# Substitutions in a minibinder against a bacterial thioesterase superfamily protein

The target was a bacterial thioesterase superfamily protein.

Target sequence: MTRRKKTYFPRVAGDPSPVEITVESRVRFSDTDAMAIVWHGRYPRFFEMAAEALAGHIGLTYKAYYENNLRAPIVQMHVDYHRPLPLEAKIRIKAALIWSKAARLNTEYTIYQENGIIAATGYTVQMFTDAASGEPYILPPPLLETILGKWQSGGFGKL

Starting binder sequence: GELNAKRLAIVAYLVTLTENMIVVTEFLIDRRQREIAAGGDEKKNAENRKGIKDGRALLKILRPILKVLEKMRDELIAIIKAEQ

Predicted complex (target, then binder):
């Protein structure tokens, strides 16, 4: 079954709205297979482009991770392929961080063709670990607590 | 209405928390397996084997709990949709 749009994490009434960022890109030759269509293994890199912009927006920068002795490894990744993306296609990649009180980042992605049709969707789940010991966090570390507080007070959301 | 939305919020959090506990438990099992594979003294390897056994036992508890919570979440979503 081909999926056009999918939400992977529940939206709950009363929770802060997702934090969203969209980036633009173009399919390059290095992204394609012999048929000049995006190779299925390239989609995580497209997601990563939007995720990096989103992380910068909310203050989860490389510097912030380093200063707080944190890492946030991806522990789950999923891609649904809806439409092929040909060489030279202009795309928009949306990342949406979905509210969770847990020590994880639940991010949904949507890749749009230039005409607005959805070409791919997916998600990542990241956990938090102490950078020195490698020990995982079950509850939000202080850096994440600060971000959750700002998010809950409307600091990132709809203006 | 509002009561069911509050119930969904609670159940959705419990689903996410339980998923997080499962992922963390799997992560720790994997680390202990890698430590055994990397070689070390037998005392440390025995500790890691016990940790793996305990982690797997915990997963046997957490995974059924997650399935129940997911079912509750899905039922609440359907109930709320029917109220609209």
């Amino acid at each position: 079954m081909t999926r056009r749009k999918k939400t992977y994490f529940p939206r709950v009434a009363g929770d802060p709205s997702p934090v969203e960022i969209t980036v633009e890109s173009r399919v390059r030759f290095s992204d394609t297979d012999a048929m000049a269509i995006v190779w299925h293994g390239r989609y995580p890199r497209f997601f990563e482009m939007a995720a990096e912009a989103l992380a910068g927006h909310i203050g989860l920068t490389y510097k912030a991770y380093y200063e707080n002795n944190l890492r946030a490894p991806i522990v789950q990744m999923h891609v649904d392929y809806h439409r092929p993306l040909p060489l030279e296609a202009k795309i928009r990649i949306k990342a949406a961080l979905i509210w969770s009180k847990a020590a994880r980042l639940n991010t949904e992605y949507t890749i749009y063709q230039e005409n607005g049709i959805i070409a791919a969707t997916g998600y990542t789940v990241q956990m938090f670990t102490d950078a020195a010991s490698g020990e995982p966090y079950i509850l939000p570390p202080p850096l994440l607590e600060t971000i959750l507080g700002k998010w809950q007070s409307g600091g990132f959301g709809k203006l | 209405g509002e009561l069911n939305a509050k119930r969904l919020a609670i159940v959705a959090y419990l689903v996410t928390l339980t998923e997080n506990m499962i992922v963390v438990t799997e992560f720790l099992i994997d680390r202990r397996q890698r430590e055994i594979a990397a070689g070390g003294d037998e005392k440390k390897n025995a500790e890691n084997r016990k940790g793996i056994k305990d982690g797997r036992a915990l997963l046997k508890i957490l995974r059924p709990i997650l399935k129940v919570l997911e079912k509750m979440r899905d039922e609440l979503i359907a109930i709320i949709k029917a109220e609209q």

All structures and effects on binding described here were predicted by computation, not measured.

## V23L/I77N

Judged against the starting design, the V23L/I77N candidate had a far firmer predicted hold on the target. In the binder's first helix, V23 had rested against the target's strand residues V75 and M127. The longer leucine kept V75 and reached R104 and V125 in place of M127. In the second helix, I77 had made no lasting contact, whereas asparagine hydrogen-bonded to the backbone of target loop residues R11 and A13 and lay against V12.

Elsewhere, binder L8, T16 and N20 gained contacts with target A13, K101 and A102, respectively, while binder E19 lost its salt bridge to target R104. Fuller packing on the strands and an amide suited to exposed backbone could both have helped, but neither substitution was tested alone. Both were carried forward, and this candidate became the incumbent, the design to beat.

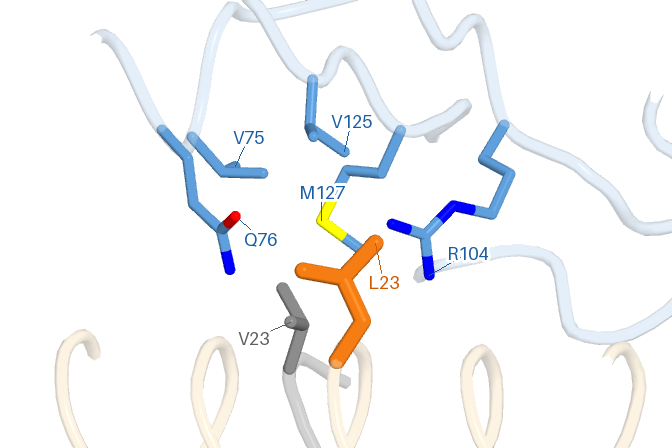
V23L is shown with target V75, Q76, R104, V125 and M127, with the old side chain in gray, the new one in orange and the target's residues in blue. Here and below, any dashes link polar atoms that lie close in one sampled model; the text counts only contacts that most of the models share.

## R73E

Following R73E, predicted binding to the target was greatly reduced. R73, in the binder's second helix, had leaned on target P10, and glutamate found no stable partner. Binder L8 also lost target V12 and A13, and binder T16 lost target K101. The long arginine may have helped seat the binder against this loop, although the effects of shortening the side chain and reversing its charge could not be separated. R73 was retained.

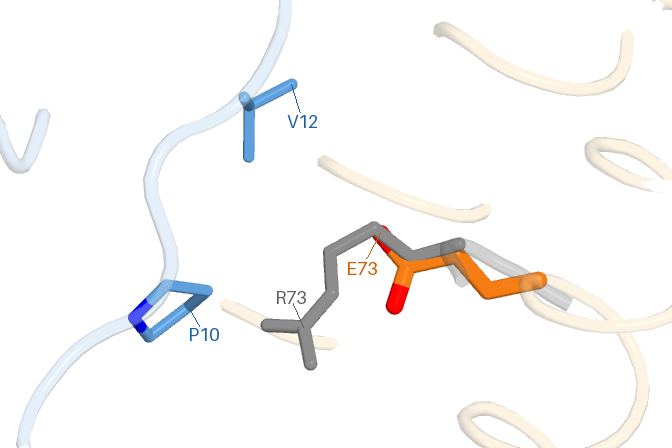
R73E is shown beside target P10 and V12.

## V24W

The V24W candidate was predicted to underperform the incumbent by a wide margin. V24, in the binder's first helix, had nestled against target loop residues P136 and I138. With tryptophan there, no reliable bound arrangement emerged, so there were no new contacts to compare. A plausible reading is that the bulky indole did not fit a space suited to valine. The substitution was dropped.

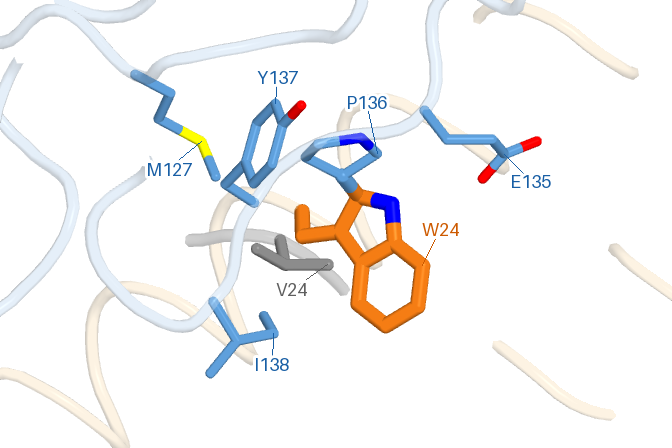
V24W is shown with target M127 and the stretch from E135 to I138.

## L8Y

Compared with the incumbent, the L8Y candidate had a much looser modelled hold on the target. L8, early in the binder's first helix, had touched both V12 and A13 of the target, and tyrosine kept only V12. Binder Y13 lost target K101, binder R73 lost target P10, and binder N77 lost its hydrogen bond to the target's R11 backbone. A new contact between binder N20 and target A103 did not compensate. These scattered losses suggested that the larger, rigid ring shifted the binder against the loop. Leucine stayed.

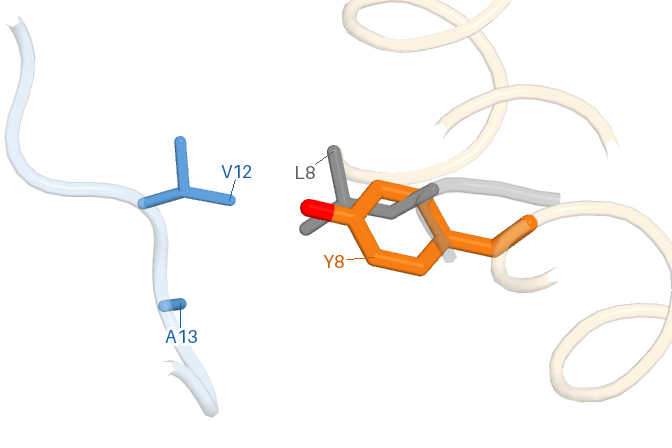
L8Y is shown next to target V12 and A13.

## E19I/L23M

After E19I/L23M, computed binding was sharply reduced. Both positions lay in the binder's first helix. E19 had only grazed target R104 in the incumbent, and isoleucine did the same. Methionine at position 23 kept target V75 and R104 but exchanged V125 for M127, and binder K81 lost a hydrogen bond to the target's R11 backbone.

Removing a negative charge near target R104 may have been costly even without a salt bridge, or flexible methionine may have fitted the strands less well than branched leucine. The paired change left the cause open, and neither substitution was kept.

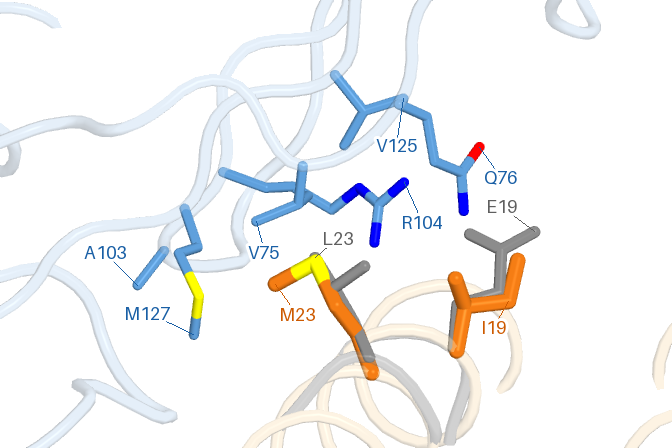
E19I/L23M is shown with target V75, Q76, A103, R104, V125 and M127.

## V24L

With V24L, the binder was predicted to fall far short of the incumbent. Leucine touched the same target residues as valine, P136 and I138, but the surrounding contacts changed. Binder N20 lost its hydrogen bond to the target's Y137 backbone, binder L28 lost target P136, and binder Y13 lost target K101, while binder L23 gained target M127. Taken with V24W, this suggested a tight space where even a modest increase in size could push neighbours away from their partners. Valine was retained.

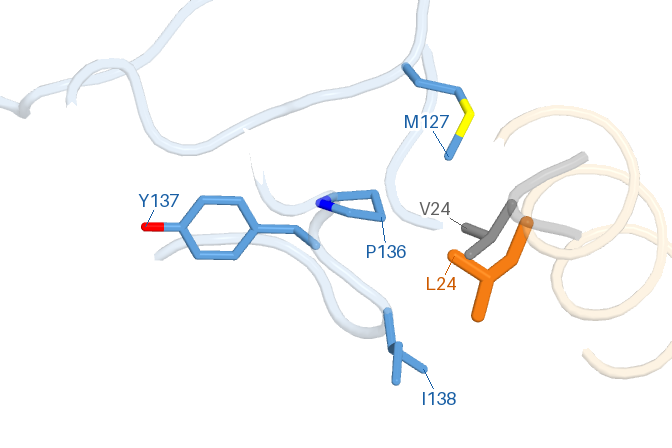
V24L is shown alongside target M127, P136, Y137 and I138.

## R31M

Set against the incumbent, the R31M candidate had a looser predicted hold on the target. R31, late in the binder's first helix, had formed a salt bridge with target E135 and a hydrogen bond to the backbone of target G134. Methionine, which has neither a charge nor a side-chain hydrogen-bond donor, made no persistent contact. This part of the loop therefore appeared to call for arginine's polar end, and R31 stayed.

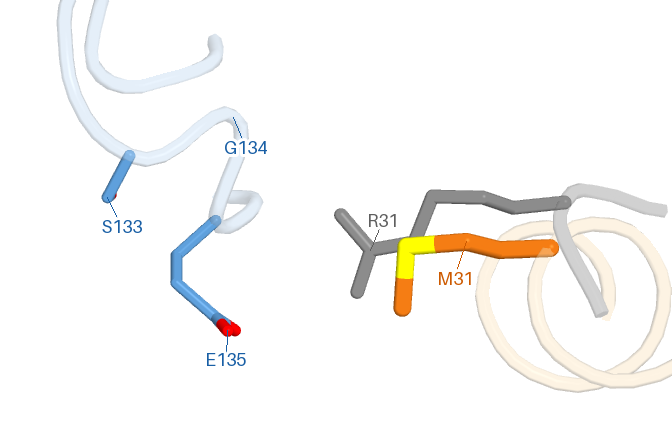
R31M is shown near target S133, G134 and E135.

## T16Q

Following T16Q, predicted binding to the target was enhanced. In the binder's first helix, threonine had sat against target loop residues K101 and A102. Glutamine instead lay along target S100 and hydrogen-bonded to the K101 backbone, and binder R73 added a contact with target V12. The longer side chain probably brought a polar group within reach of backbone that threonine's hydroxyl had not engaged. T16Q was carried forward with V23L/I77N in the new incumbent.

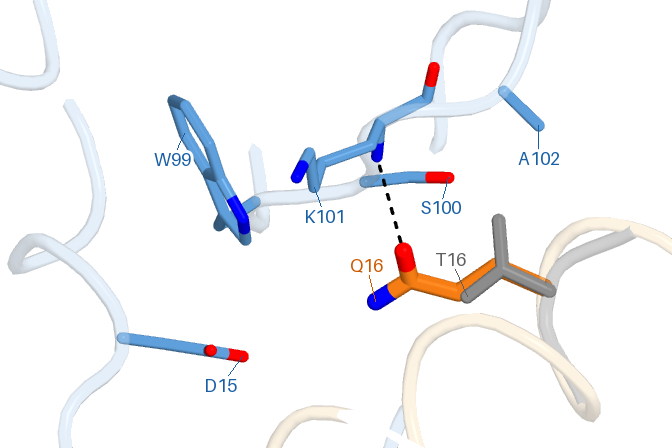
T16Q is shown with target D15, W99, S100, K101 and A102.

## N20Q

The N20Q candidate was predicted to outperform the incumbent. N20, midway along the binder's first helix, had contacted target A102 and R104 and hydrogen-bonded to the backbone of target Y137 and I138. Glutamine preserved the A102, R104 and Y137 interactions, replaced the I138 hydrogen bond with packing, and bonded to the backbone of target A103.

Nearby, binder L23 gained target M127, while binder V24 lost target I138 and binder F27 lost target T129. The extra methylene seemed to let one amide link two target loops, which may have outweighed those losses. N20Q joined the incumbent.

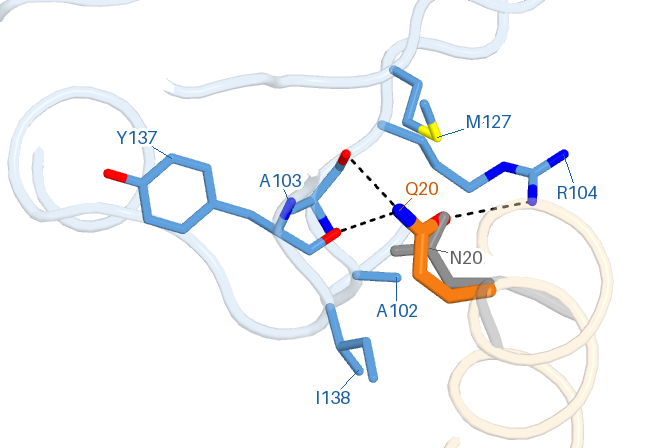
N20Q is shown among target A102, A103, R104, M127, Y137 and I138.

## Q84A

Judged against the incumbent, the Q84A candidate's modelled hold was neither appreciably firmer nor looser. Q84, the binder's C-terminal residue, had only brushed target A13, and alanine made no lasting contact. The glutamine apparently contributed little at this edge of the interface. The substitution was not adopted.

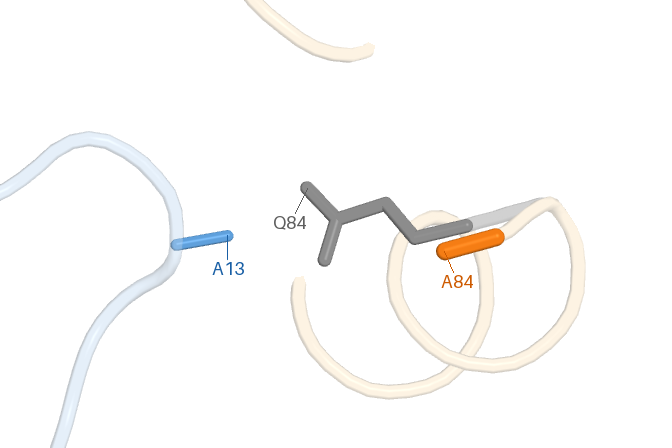
Q84A is shown beside target A13.

## K81L

After K81L, computed binding was essentially unaltered. K81, near the end of the binder's second helix, had hydrogen-bonded to the target's R11 backbone. Leucine could not make that bond and had just a glancing contact with target A13. The bond thus seemed dispensable, perhaps because binder N77 already engaged the same stretch of backbone. The incumbent kept its lysine.

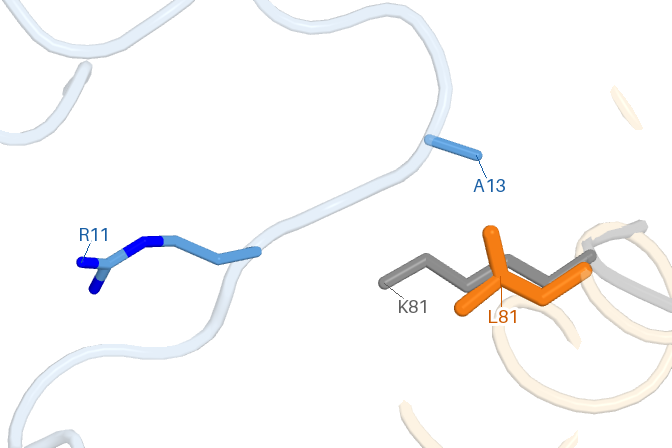
K81L is shown with target R11 and A13.

## E42K

With E42K, the binder was predicted to perform much like the incumbent. Neither glutamate nor lysine at this position in the second helix made a sustained contact with the target. Reversing the charge probably mattered little because it lay away from the interface. E42 was left in place.

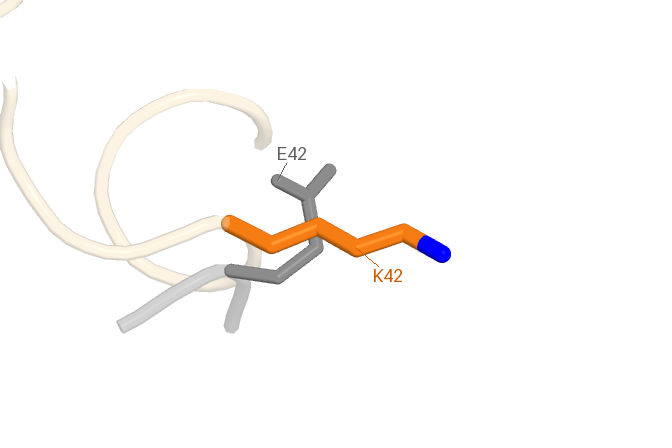
E42K is shown with no target residue near enough to be drawn.

## T25I

Relative to the incumbent, the T25I candidate had about the same predicted hold on the target. Position 25 followed L23 and V24 in the binder's first helix, yet neither threonine nor isoleucine engaged the target. Successive helical residues point in different directions, so the added hydrophobic surface presumably faced away from any target partner. The incumbent was unchanged.

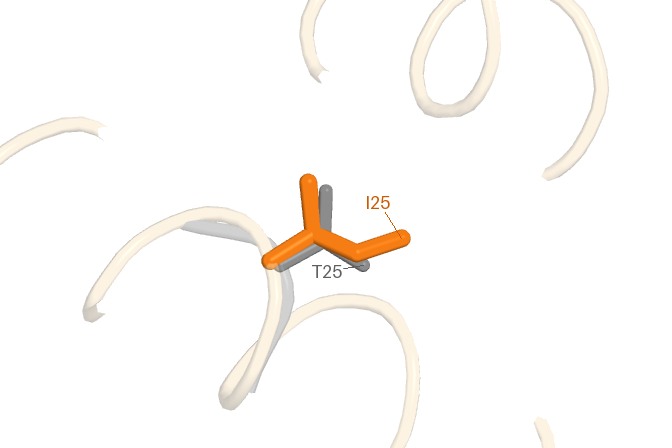
T25I is shown on the binder, with no target residue close enough to appear.

## E26S

Following E26S, modelled binding stayed about level. E26, in the binder's first helix, had made only marginal contact with target Q76, and the shorter serine had no regular partner on the target. Neither the length nor the charge of glutamate seemed important here. E26S was not carried forward.

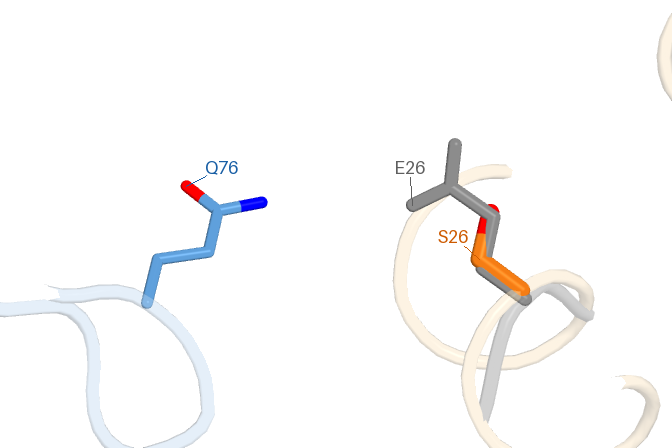
E26S is shown next to target Q76.

## L28R/Q84I

The L28R/Q84I candidate was predicted to perform on a par with the incumbent. In the binder's first helix, L28 had rested on target P136, whereas arginine formed a salt bridge with target E135. At the binder's C terminus, isoleucine lost glutamine's faint contact with target A13. Binder R31 also gave up its hydrogen bond to the target's G134 backbone. The new salt bridge may have roughly offset these losses, although L28R was not tested alone. Neither substitution was adopted.

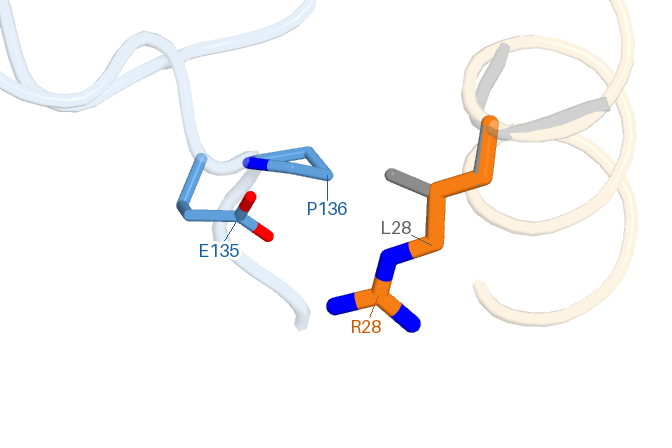
L28R is shown with target E135 and P136.

## The resulting design: T16Q/N20Q/V23L/I77N

The best design overall carried T16Q/N20Q/V23L/I77N. It was predicted to bind far better than the starting design, and its interface was modelled with confidence.

Final binder sequence: GELNAKRLAIVAYLVQLTEQMILVTEFLIDRRQREIAAGGDEKKNAENRKGIKDGRALLKILRPILKVLEKMRDELNAIIKAEQ

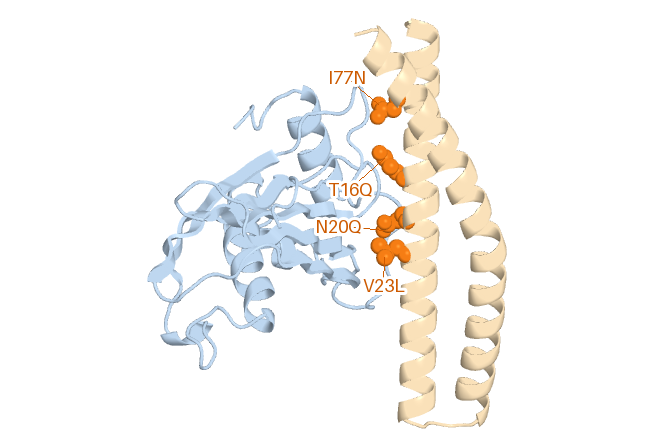
The whole final complex is shown with the target in pale blue, the binder in pale orange and the T16Q/N20Q/V23L/I77N side chains as orange spheres.

## What the predictions favored against this target

The predictions favored amide side chains that could reach the backbone of the target's loops. Glutamine did better than the shorter original residue at both binder positions 16 and 20, with Q16 bonding to target K101 and Q20 linking target A103 and Y137. Binder N77 played a similar part at target R11 and A13, although its benefit could not be separated from that of binder L23, which supplied hydrophobic packing against target V75 and M127.

Around these positions, the preferred binder had a small valine at 24 against target P136 and a leucine at 8 against target V12 and A13. It kept arginine at 31 for target G134 and E135, and at 73 for target P10 and V12. Binder Y13, F27 and I80 also contacted the target but were never varied. The substitutions tried at binder positions 25, 26, 28, 42, 81 and 84 made little predicted difference.

The predictions argued against larger side chains at binder position 24, tyrosine at 8, glutamate at 73 and the E19I/L23M pair, and less strongly against methionine at 31. Overall, they favored hydrophobic side chains closely sized to their sites, arginines retained at the flanking loops, and amides long enough to meet the target's backbone.